Engineer: The target is a CMP/dCMP-type deaminase domain-containing protein from Pneumocystis, possibly just one domain of it, and the binder is a nanobody. Numbering runs sequentially along each chain, not by an antibody scheme.

Target: MNQQTDEYFMKEAIKEANKCTPTKKAFCVGAVIVKNGKIESRGFSRELPNNTHAEECALMKLPDIKIAISAEMYTTMEPCSIRLSGKLPCVNRIIYSGIKRVVFGVKEPNTFVKCTGMSTLRKHGIEVKFIQKMEKECLNIAQQGHS

Starting nanobody: QVQLQESGGGLVQAGGSLTLSCAVSGLTADKYLFGWFRQAPGKEREFVAAIIWLHGRTYYTDSVKGRFTISRDNAKNTVFLQMNSLKPEDTAVYYCAALHSDYLLYYEDENLYAYWGQGTQVTVSS

Predicted complex (target, then binder):
């Protein structure tokens, strides 16, 4: 996908992030799943029960998980690679789904183990792109409710 | 009732080829990775290869890369291990095993595989 197309779908993920109910201790993240230039699913942080992440919501809302095979994901924040709550990490769900490419807007702040979303996805054969020009917007939206 | 049944083992000369099969029944294969492990006499069981059933992404231990190919056939509910350029060091009992996708990042850890076949012997003569 060219850079203008990636920016378009990242703006759609930003629209999803703005649907989150802000909270003091959680990020507002949005995600869209794109196949053949068409958005097949959308999700945002805590849209579904049990503290779900945007990426999880977008994947879970697909009418058929096989639609994700060779699809692209746009997410406003780097997907998580470790989850201490015992829930499936976002990178695990993305790898399992067959998503071929992930585009994100802001890196996960304060990653304190060797596990980052970018490096884990790449290790499992998924292309990863960071849209640095949209980083401040994605970060500001992610931190709504923190102030 | 989950069943994994290996077949295709046997005796082969060094440099030869062999195809192992693992027939899968009693589970929803789309939710699993399937792995091959092997255990040589006097050694611990080790990871060989794995495949994500849903879309076919594969993983290999370094010693078999370029020689072994894992694959699956949806219509037959079967996992395959094509072994080429066999060496005496490949002699082992080969086991098919299933790992729930919840643990996919740990596909090399035999302790997380929930279901195991009984094994098939592969012997590579020099």
């Amino acid at each position: 996908m060219n850079q203008q197309t990636d920016e378009y779908f990242m703006k759609e993920a930003i629209k999803e992030a703005n649907k989150c109910t802000p909270t003091k201790k959680a990020f507002c993240v949005g995600a869209v799943i794109v196949k053949n230039g068409k958005i097949e699913s959308r999700g945002f942080s805590r849209e579904l029960p049990n503290n779900t992440h945007a990426e999880e919501c977008a994947l879970m809302k697909l009418p058929d998980i096989k639609i994700a095979i060779s699809a692209e994901m746009y997410t406003t924040m780097e997907p998580c690679s470790i989850r201490l709550s015992g829930k499936l990490p976002c990178v695990n769900r993305i790898i399992y789904s067959g998503i071929k490419r992930v585009v994100f807007g802001v890196k996960e702040p304060n990653t304190f183990v060797k596990c980052t979303g970018m490096s884990t996805l790449r290790k499992h054969g998924i292309e990863v792109k960071f849209i640095q020009k949209m980083e401040k917007e994605c970060l500001n939206i992610a931190q709504q409710g923190h102030s | 009732q989950v069943q994994l049944q290996e077949s295709g083992g046997g005796l082969v000369q060094a440099g030869g080829s062999l195809t192992l099969s693992c027939a899968v029944s009693g589970l929803t294969a789309d939710k699993y990775l399937f792995g091959w492990f092997r255990q040589a006499p006097g050694k611990e069981r080790e990871f060989v290869a794995a495949i994500i059933w849903l879309h076919g992404r594969t993983y290999y231990t370094d010693s078999v890369k370029g020689r072994f190919t894992i694959s699956r056939d949806n219509a037959k509910n079967t996992v395959f291990l094509q072994m080429n350029s066999l060496k005496p060091e490949d002699t082992a009992v080969y086991y098919c095993a299933a790992l729930h996708s919840d643990y996919l990042l740990y596909y090399e850890d035999e302790n997380l595989y929930a279901y195991w076949g009984q094994g098939t012997q592969v012997t590579v003569s020099s």

Where is the site?

Analyst: It spans helical target residues, including I65, K66, N92, I95, Y96, S97 and H124, and loop residues such as I69, L88 and G98. The nanobody approaches mainly with CDR2 and CDR3, while the backbone of D30 in CDR1 hydrogen-bonds to target Y96. All structures and effects on binding here are computed, not measured.

Engineer: Call the best design so far the reference, beginning with the starting nanobody. Would ordering L105→I give me a better binder?

Analyst: No, the prediction is an equivalent binder, so the reference stays. In CDR3, L105 rests against target H124. Isoleucine, equally hydrophobic but branched nearer the backbone, keeps that contact and adds packing and a backbone hydrogen bond to target N92. The additions bring no clear advantage.

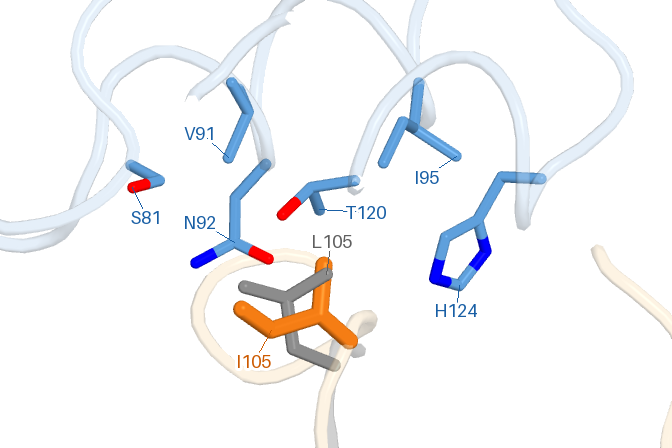
L105→I near target N92 and H124, with the old side chain gray, the new one orange and target residues blue. Each close-up shows one of several predicted models, with close polar atoms joined by dashes; a bond that most other predictions lack is treated as absent in the text.

Engineer: Should I expect L54→E + Y59→N + S101→D + D102→I to leave binding intact, or change it?

Analyst: Expect a large change for the worse. In CDR2, L54 lies against target I65, K66, Y96 and S97, while Y59 packs against and hydrogen-bonds to target H124. In CDR3, S101 meets target N92 and Y96, and D102 meets target L88. The variant has no reliable modelled position, so its contacts are unknown. Carboxylates beside the target's Y96 ring may be costly to bury, but no single substitution can be blamed.

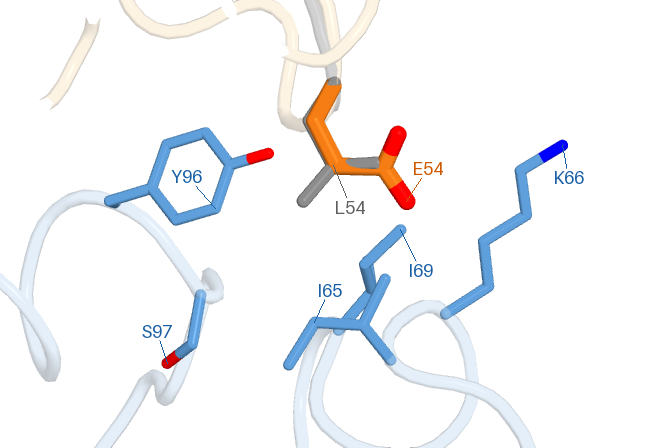
L54→E, overlaid on the reference pose, near target I65, K66, I69, Y96 and S97.

Engineer: Would I52→Y be considered an affinity-maturing change?

Analyst: No, it is predicted to erode affinity sharply. I52 in CDR2 only grazes target I95 and Y96, and with tyrosine the binding arrangement becomes uncertain. The larger ring may crowd the interface or disturb its own loop. A light contact need not mean spare room.

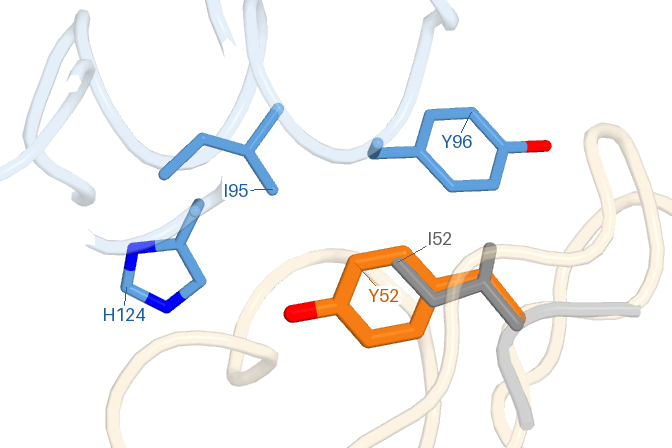
I52→Y with target I95, Y96 and H124.

Engineer: Can I order D30→R + H55→Y + L104→F + Y107→H without worrying about losing binding?

Analyst: No, predicted binding drops. Besides D30 in CDR1, this alters H55 in CDR2, which sits against target I69 and G98 and hydrogen-bonds to the backbone of target I95 and Y96. In CDR3, L104 covers target N92, I95 and Y96, and Y107 leans on target H124. No dependable complex emerges. Bulkier rings at 55 and 104 might not fit, though the effects cannot be separated.

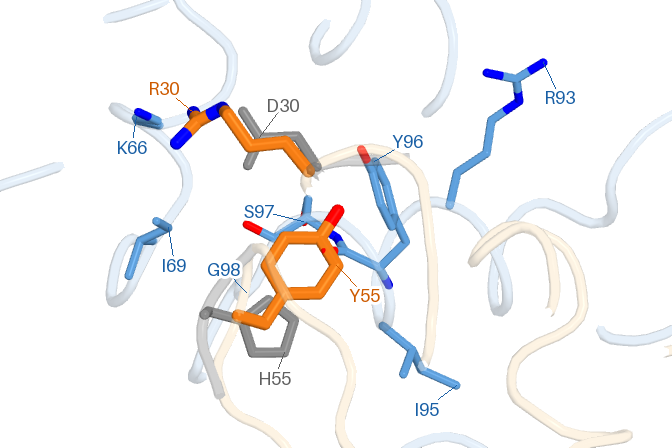
H55→Y and D30→R, overlaid on the reference pose, near target I69, I95, Y96 and G98.

Engineer: Is the S101→V version a better binder than the reference?

Analyst: Yes, it is predicted to be better, and it becomes the reference. Both serine and valine at this CDR3 position touch target Y96 and hydrogen-bond through their backbone to target N92. The unchanged contacts don't explain the gain. Plausibly, valine's methyl groups suit the aromatic ring better than a hydroxyl does, while the backbone bond needs no polar side chain.

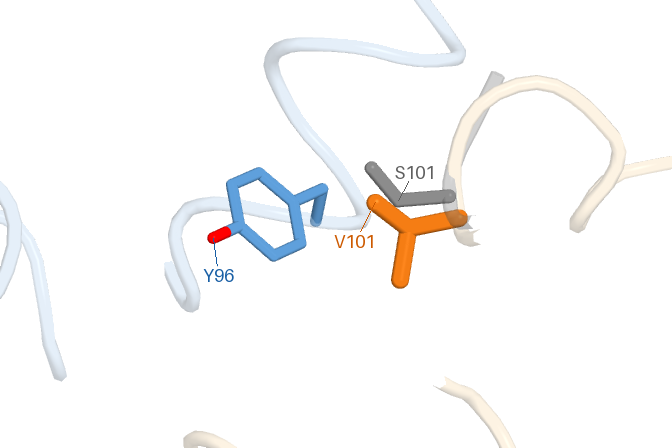
S101→V beside target Y96.

Engineer: Would ordering L54→Q give me a better binder than I have now?

Analyst: Yes, a better one by prediction, so Q54 joins V101 in the reference. Leucine at this CDR2 position was touching target K66 and Y96. Glutamine gives up K66, stays against Y96 and hydrogen-bonds to that residue's backbone. Elsewhere, binder L105 picks up target V91. The neutral amide finding a partner may account for the gain.

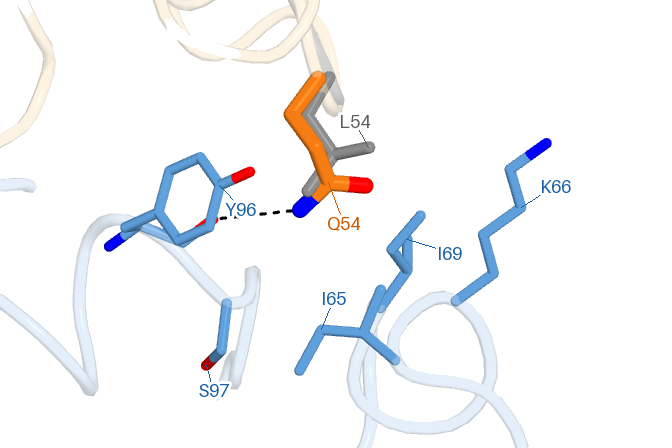
L54→Q near target I65, K66, I69, Y96 and S97.

Engineer: Should I expect Y59→F + D102→S + L104→T + L105→K to preserve binding or alter it?

Analyst: It should make predicted binding much worse. Y59 in CDR2 loses the hydroxyl available for bonding to target H124, and D102 in CDR3 shrinks beside target L88. The CDR3 leucines, which together cover target V91, N92, I95, Y96 and H124, turn polar or charged. Losing that hydrophobic cover is a plausible cause, but the variant's placement is too uncertain to tell.

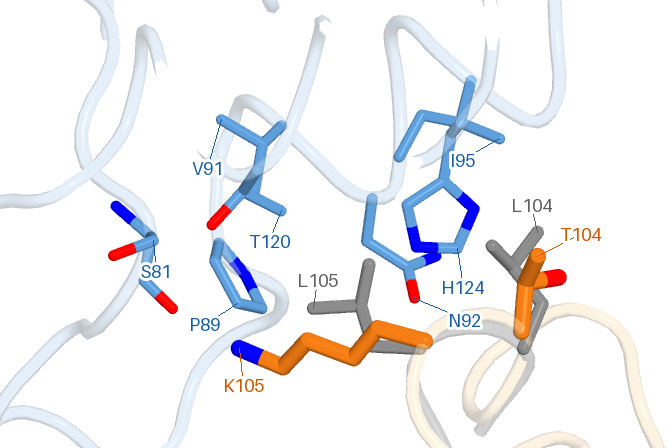
L105→K and L104→T, overlaid on the reference pose, near target V91, N92, I95 and H124.

Engineer: Does Y107→F count as affinity maturation?

Analyst: No, computed affinity falls. Either ring at this CDR3 position rests against target H124. Only the hydroxyl is removed, so it seems to matter, although the contacts don't show why.

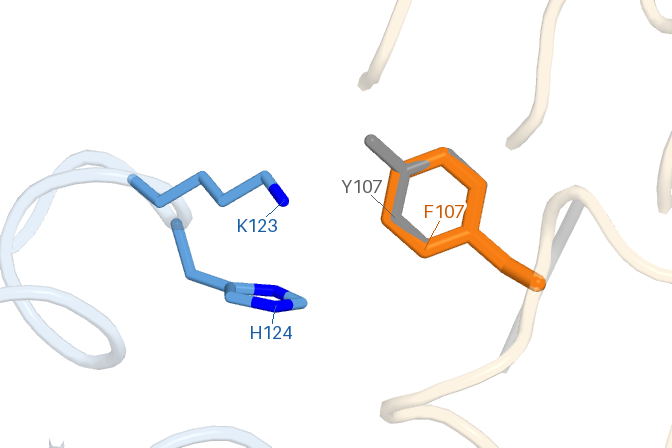
Y107→F beside target K123 and H124.

Engineer: Can I order D102→Y without risking binding?

Analyst: No, binding is expected to drop. Aspartate and tyrosine at this CDR3 position both touch target L88. An aromatic ring might seem the better partner for leucine, but it finds no additional target residue. The loop may prefer a small or acidic side chain here; the contacts leave that open.

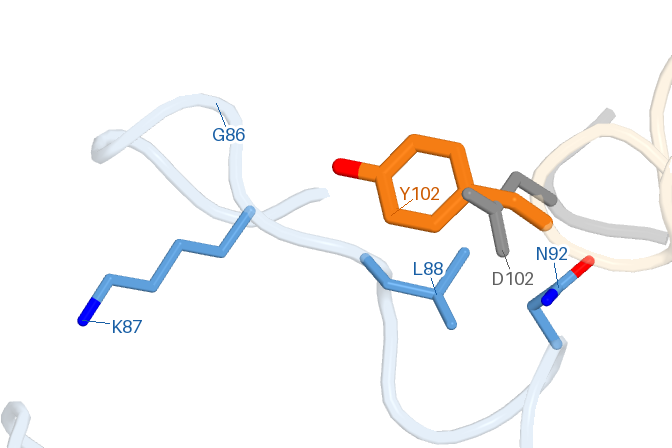
D102→Y near target G86, K87, L88 and N92.

Engineer: Does K31→N + Q54→L + V101→S + D102→E bind better than the reference?

Analyst: No, it is a far poorer binder in the predictions. Position 31 in CDR1 only brushes target Y96 either way. L54 touches target I65, K66 and Y96 but lacks glutamine's hydrogen bond. S101 stays against Y96 and loses the backbone bond to target N92, while E102 gains one and keeps target L88. Binder L105 also loses target V91. Undoing both earlier gains probably contributes, though the substitutions at 31 and 102 may too.

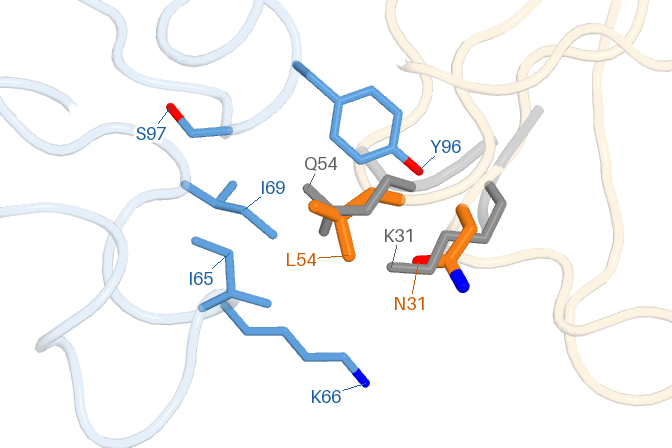
Q54→L and K31→N near target I65, K66, I69, Y96 and S97.

Engineer: Would ordering Q54→F get me a better binder?

Analyst: Yes, the prediction is a better binder, and the reference now carries F54 with V101. Glutamine's hydrogen bond to the target Y96 backbone goes, but the ring spreads from CDR2 across target I65, K66, I69, Y96 and S97. Broad contact with the isoleucines, the tyrosine and perhaps lysine's hydrocarbon stem appears to be worth more than that bond.

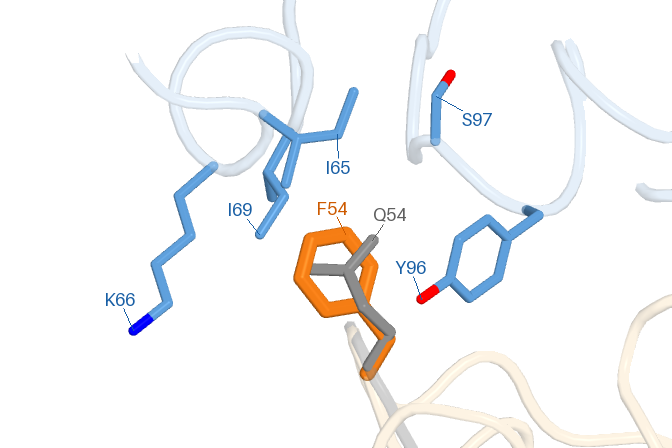
Q54→F among target I65, K66, I69, Y96 and S97.

Engineer: On this reference, should I expect L105→I to leave binding intact, or change it?

Analyst: Expect it to change greatly for the worse. Both residues at this CDR3 position lie against target N92 and H124, and isoleucine adds a backbone hydrogen bond to N92, so the contacts don't account for the loss. The same substitution is predicted to be neutral in the starting nanobody, which suggests that its effect depends on the surrounding sequence.

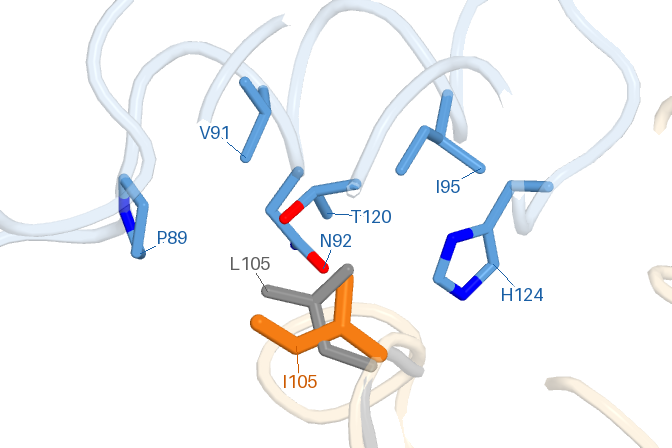
L105→I near target P89, V91, N92, I95, T120 and H124.

Engineer: Would R57→Q + Y103→D + L104→K + Y107→A mature affinity?

Analyst: No, it severely erodes predicted affinity. R57 in CDR2 hydrogen-bonds to the backbone of target H124. In CDR3, Y103 skims target N92, L104 covers target N92, I95 and Y96, and Y107 rests on H124. The variant cannot be placed with confidence. Putting a charge against I95 and stripping the ring from 107 could both hurt, but neither is isolated.

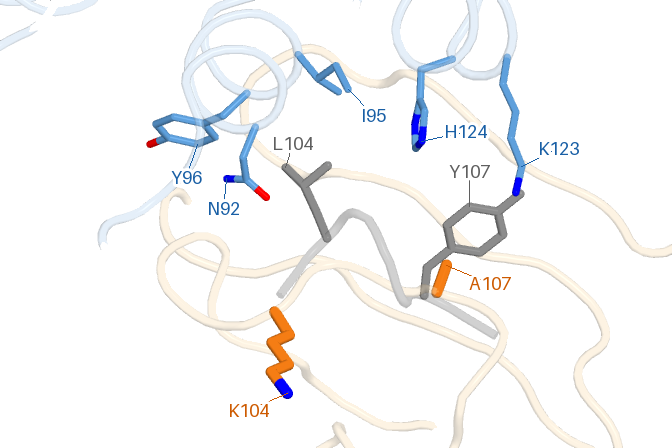
L104→K and Y107→A, overlaid on the reference pose, near target N92, I95, Y96, K123 and H124.

Engineer: Can I order Y59→L + L105→I + Y106→D + E108→D without fear of losing binding?

Analyst: Yes, binding is predicted to improve, and the whole set enters the reference. L59 in CDR2 stays against target H124 without tyrosine's hydrogen bond. In CDR3, I105 leaves H124 and nestles among target S81, P89, V91, N92 and T120, with a backbone bond to N92. Position 106 has no lasting target contact before or after. E108 had none either, but the shorter D108 forms a salt bridge with target K123.

Binder R57 also moves from the backbone of target H124 to that of G98 and I99, while binder F54 loses target S97 and binder L104 stops packing on N92. The interface seems to resettle, perhaps letting isoleucine reach a hydrophobic patch it misses when introduced alone. The credit belongs to the combination.

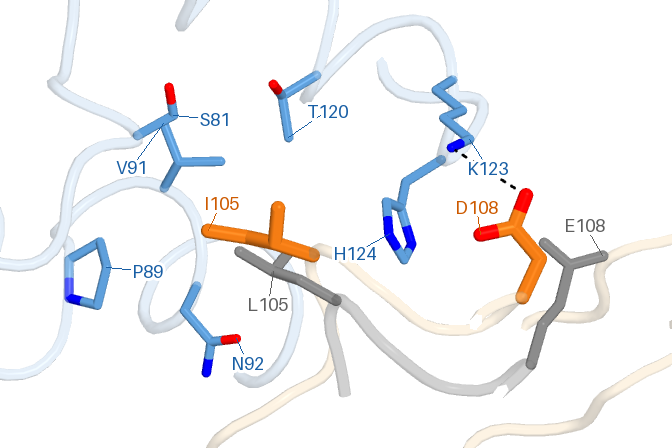
L105→I and E108→D near target S81, P89, V91, N92, T120, K123 and H124.

Engineer: Is the F54→L version better than the reference?

Analyst: No, it is predicted to be poorer, and F54 stays. Phenylalanine spans target I65, K66, I69 and Y96, whereas leucine keeps only Y96. Binder R57 gains contact with target I126, apparently too little to compensate. Hydrophobicity alone seems insufficient at this CDR2 position; reach matters too.

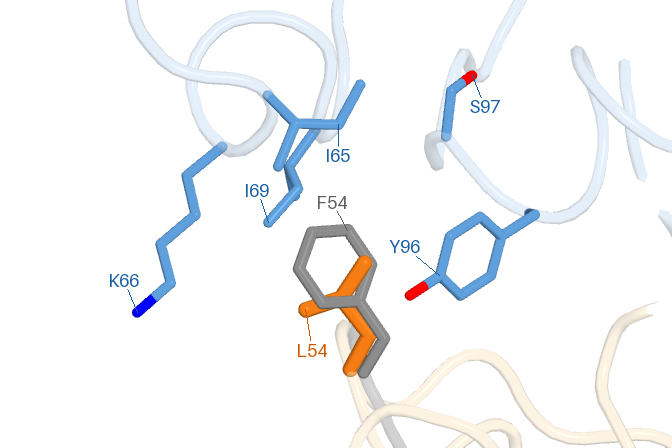
F54→L near target I65, K66, I69, Y96 and S97.

Engineer: Which design comes out best overall?

Analyst: The one carrying L54→F + Y59→L + S101→V + L105→I + Y106→D + E108→D. It is predicted to bind far better than the starting nanobody, with a confidently modelled interface.

Final nanobody: QVQLQESGGGLVQAGGSLTLSCAVSGLTADKYLFGWFRQAPGKEREFVAAIIWFHGRTLYTDSVKGRFTISRDNAKNTVFLQMNSLKPEDTAVYYCAALHVDYLIDYDDENLYAYWGQGTQVTVSS

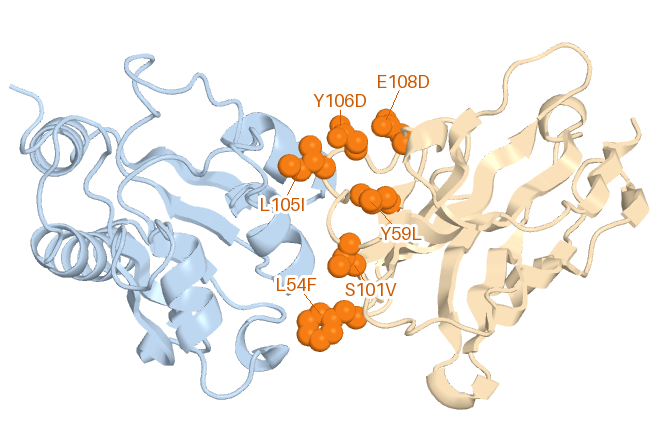
The whole final complex, with the target pale blue, the binder pale orange and side chains that differ from the start as orange spheres.

Engineer: What does this target want from a binder?

Analyst: The predictions favor nonpolar cover around target Y96: a broad aromatic at binder 54 that also reaches target I65, K66 and I69, and valine at 101. Binder L104 lies over target I95 and Y96, with H55 and R57 bonding to the target backbone nearby, though these appear substituted only in groups. The best model also has binder backbone bonds from 30 to target Y96, from 102 to target R83, and from 101, 104 and 105 to target N92.

Toward target K123 and H124, they favor tyrosine at binder 107, along with L59, I105, D106 and D108 as a set, which supplies hydrophobic packing and a salt bridge. They disfavor tyrosine at 52 or 102, phenylalanine at 107, leucine at 54, isoleucine at 105 without its companions, and combinations that put charged or polar side chains in place of the leucine at 104.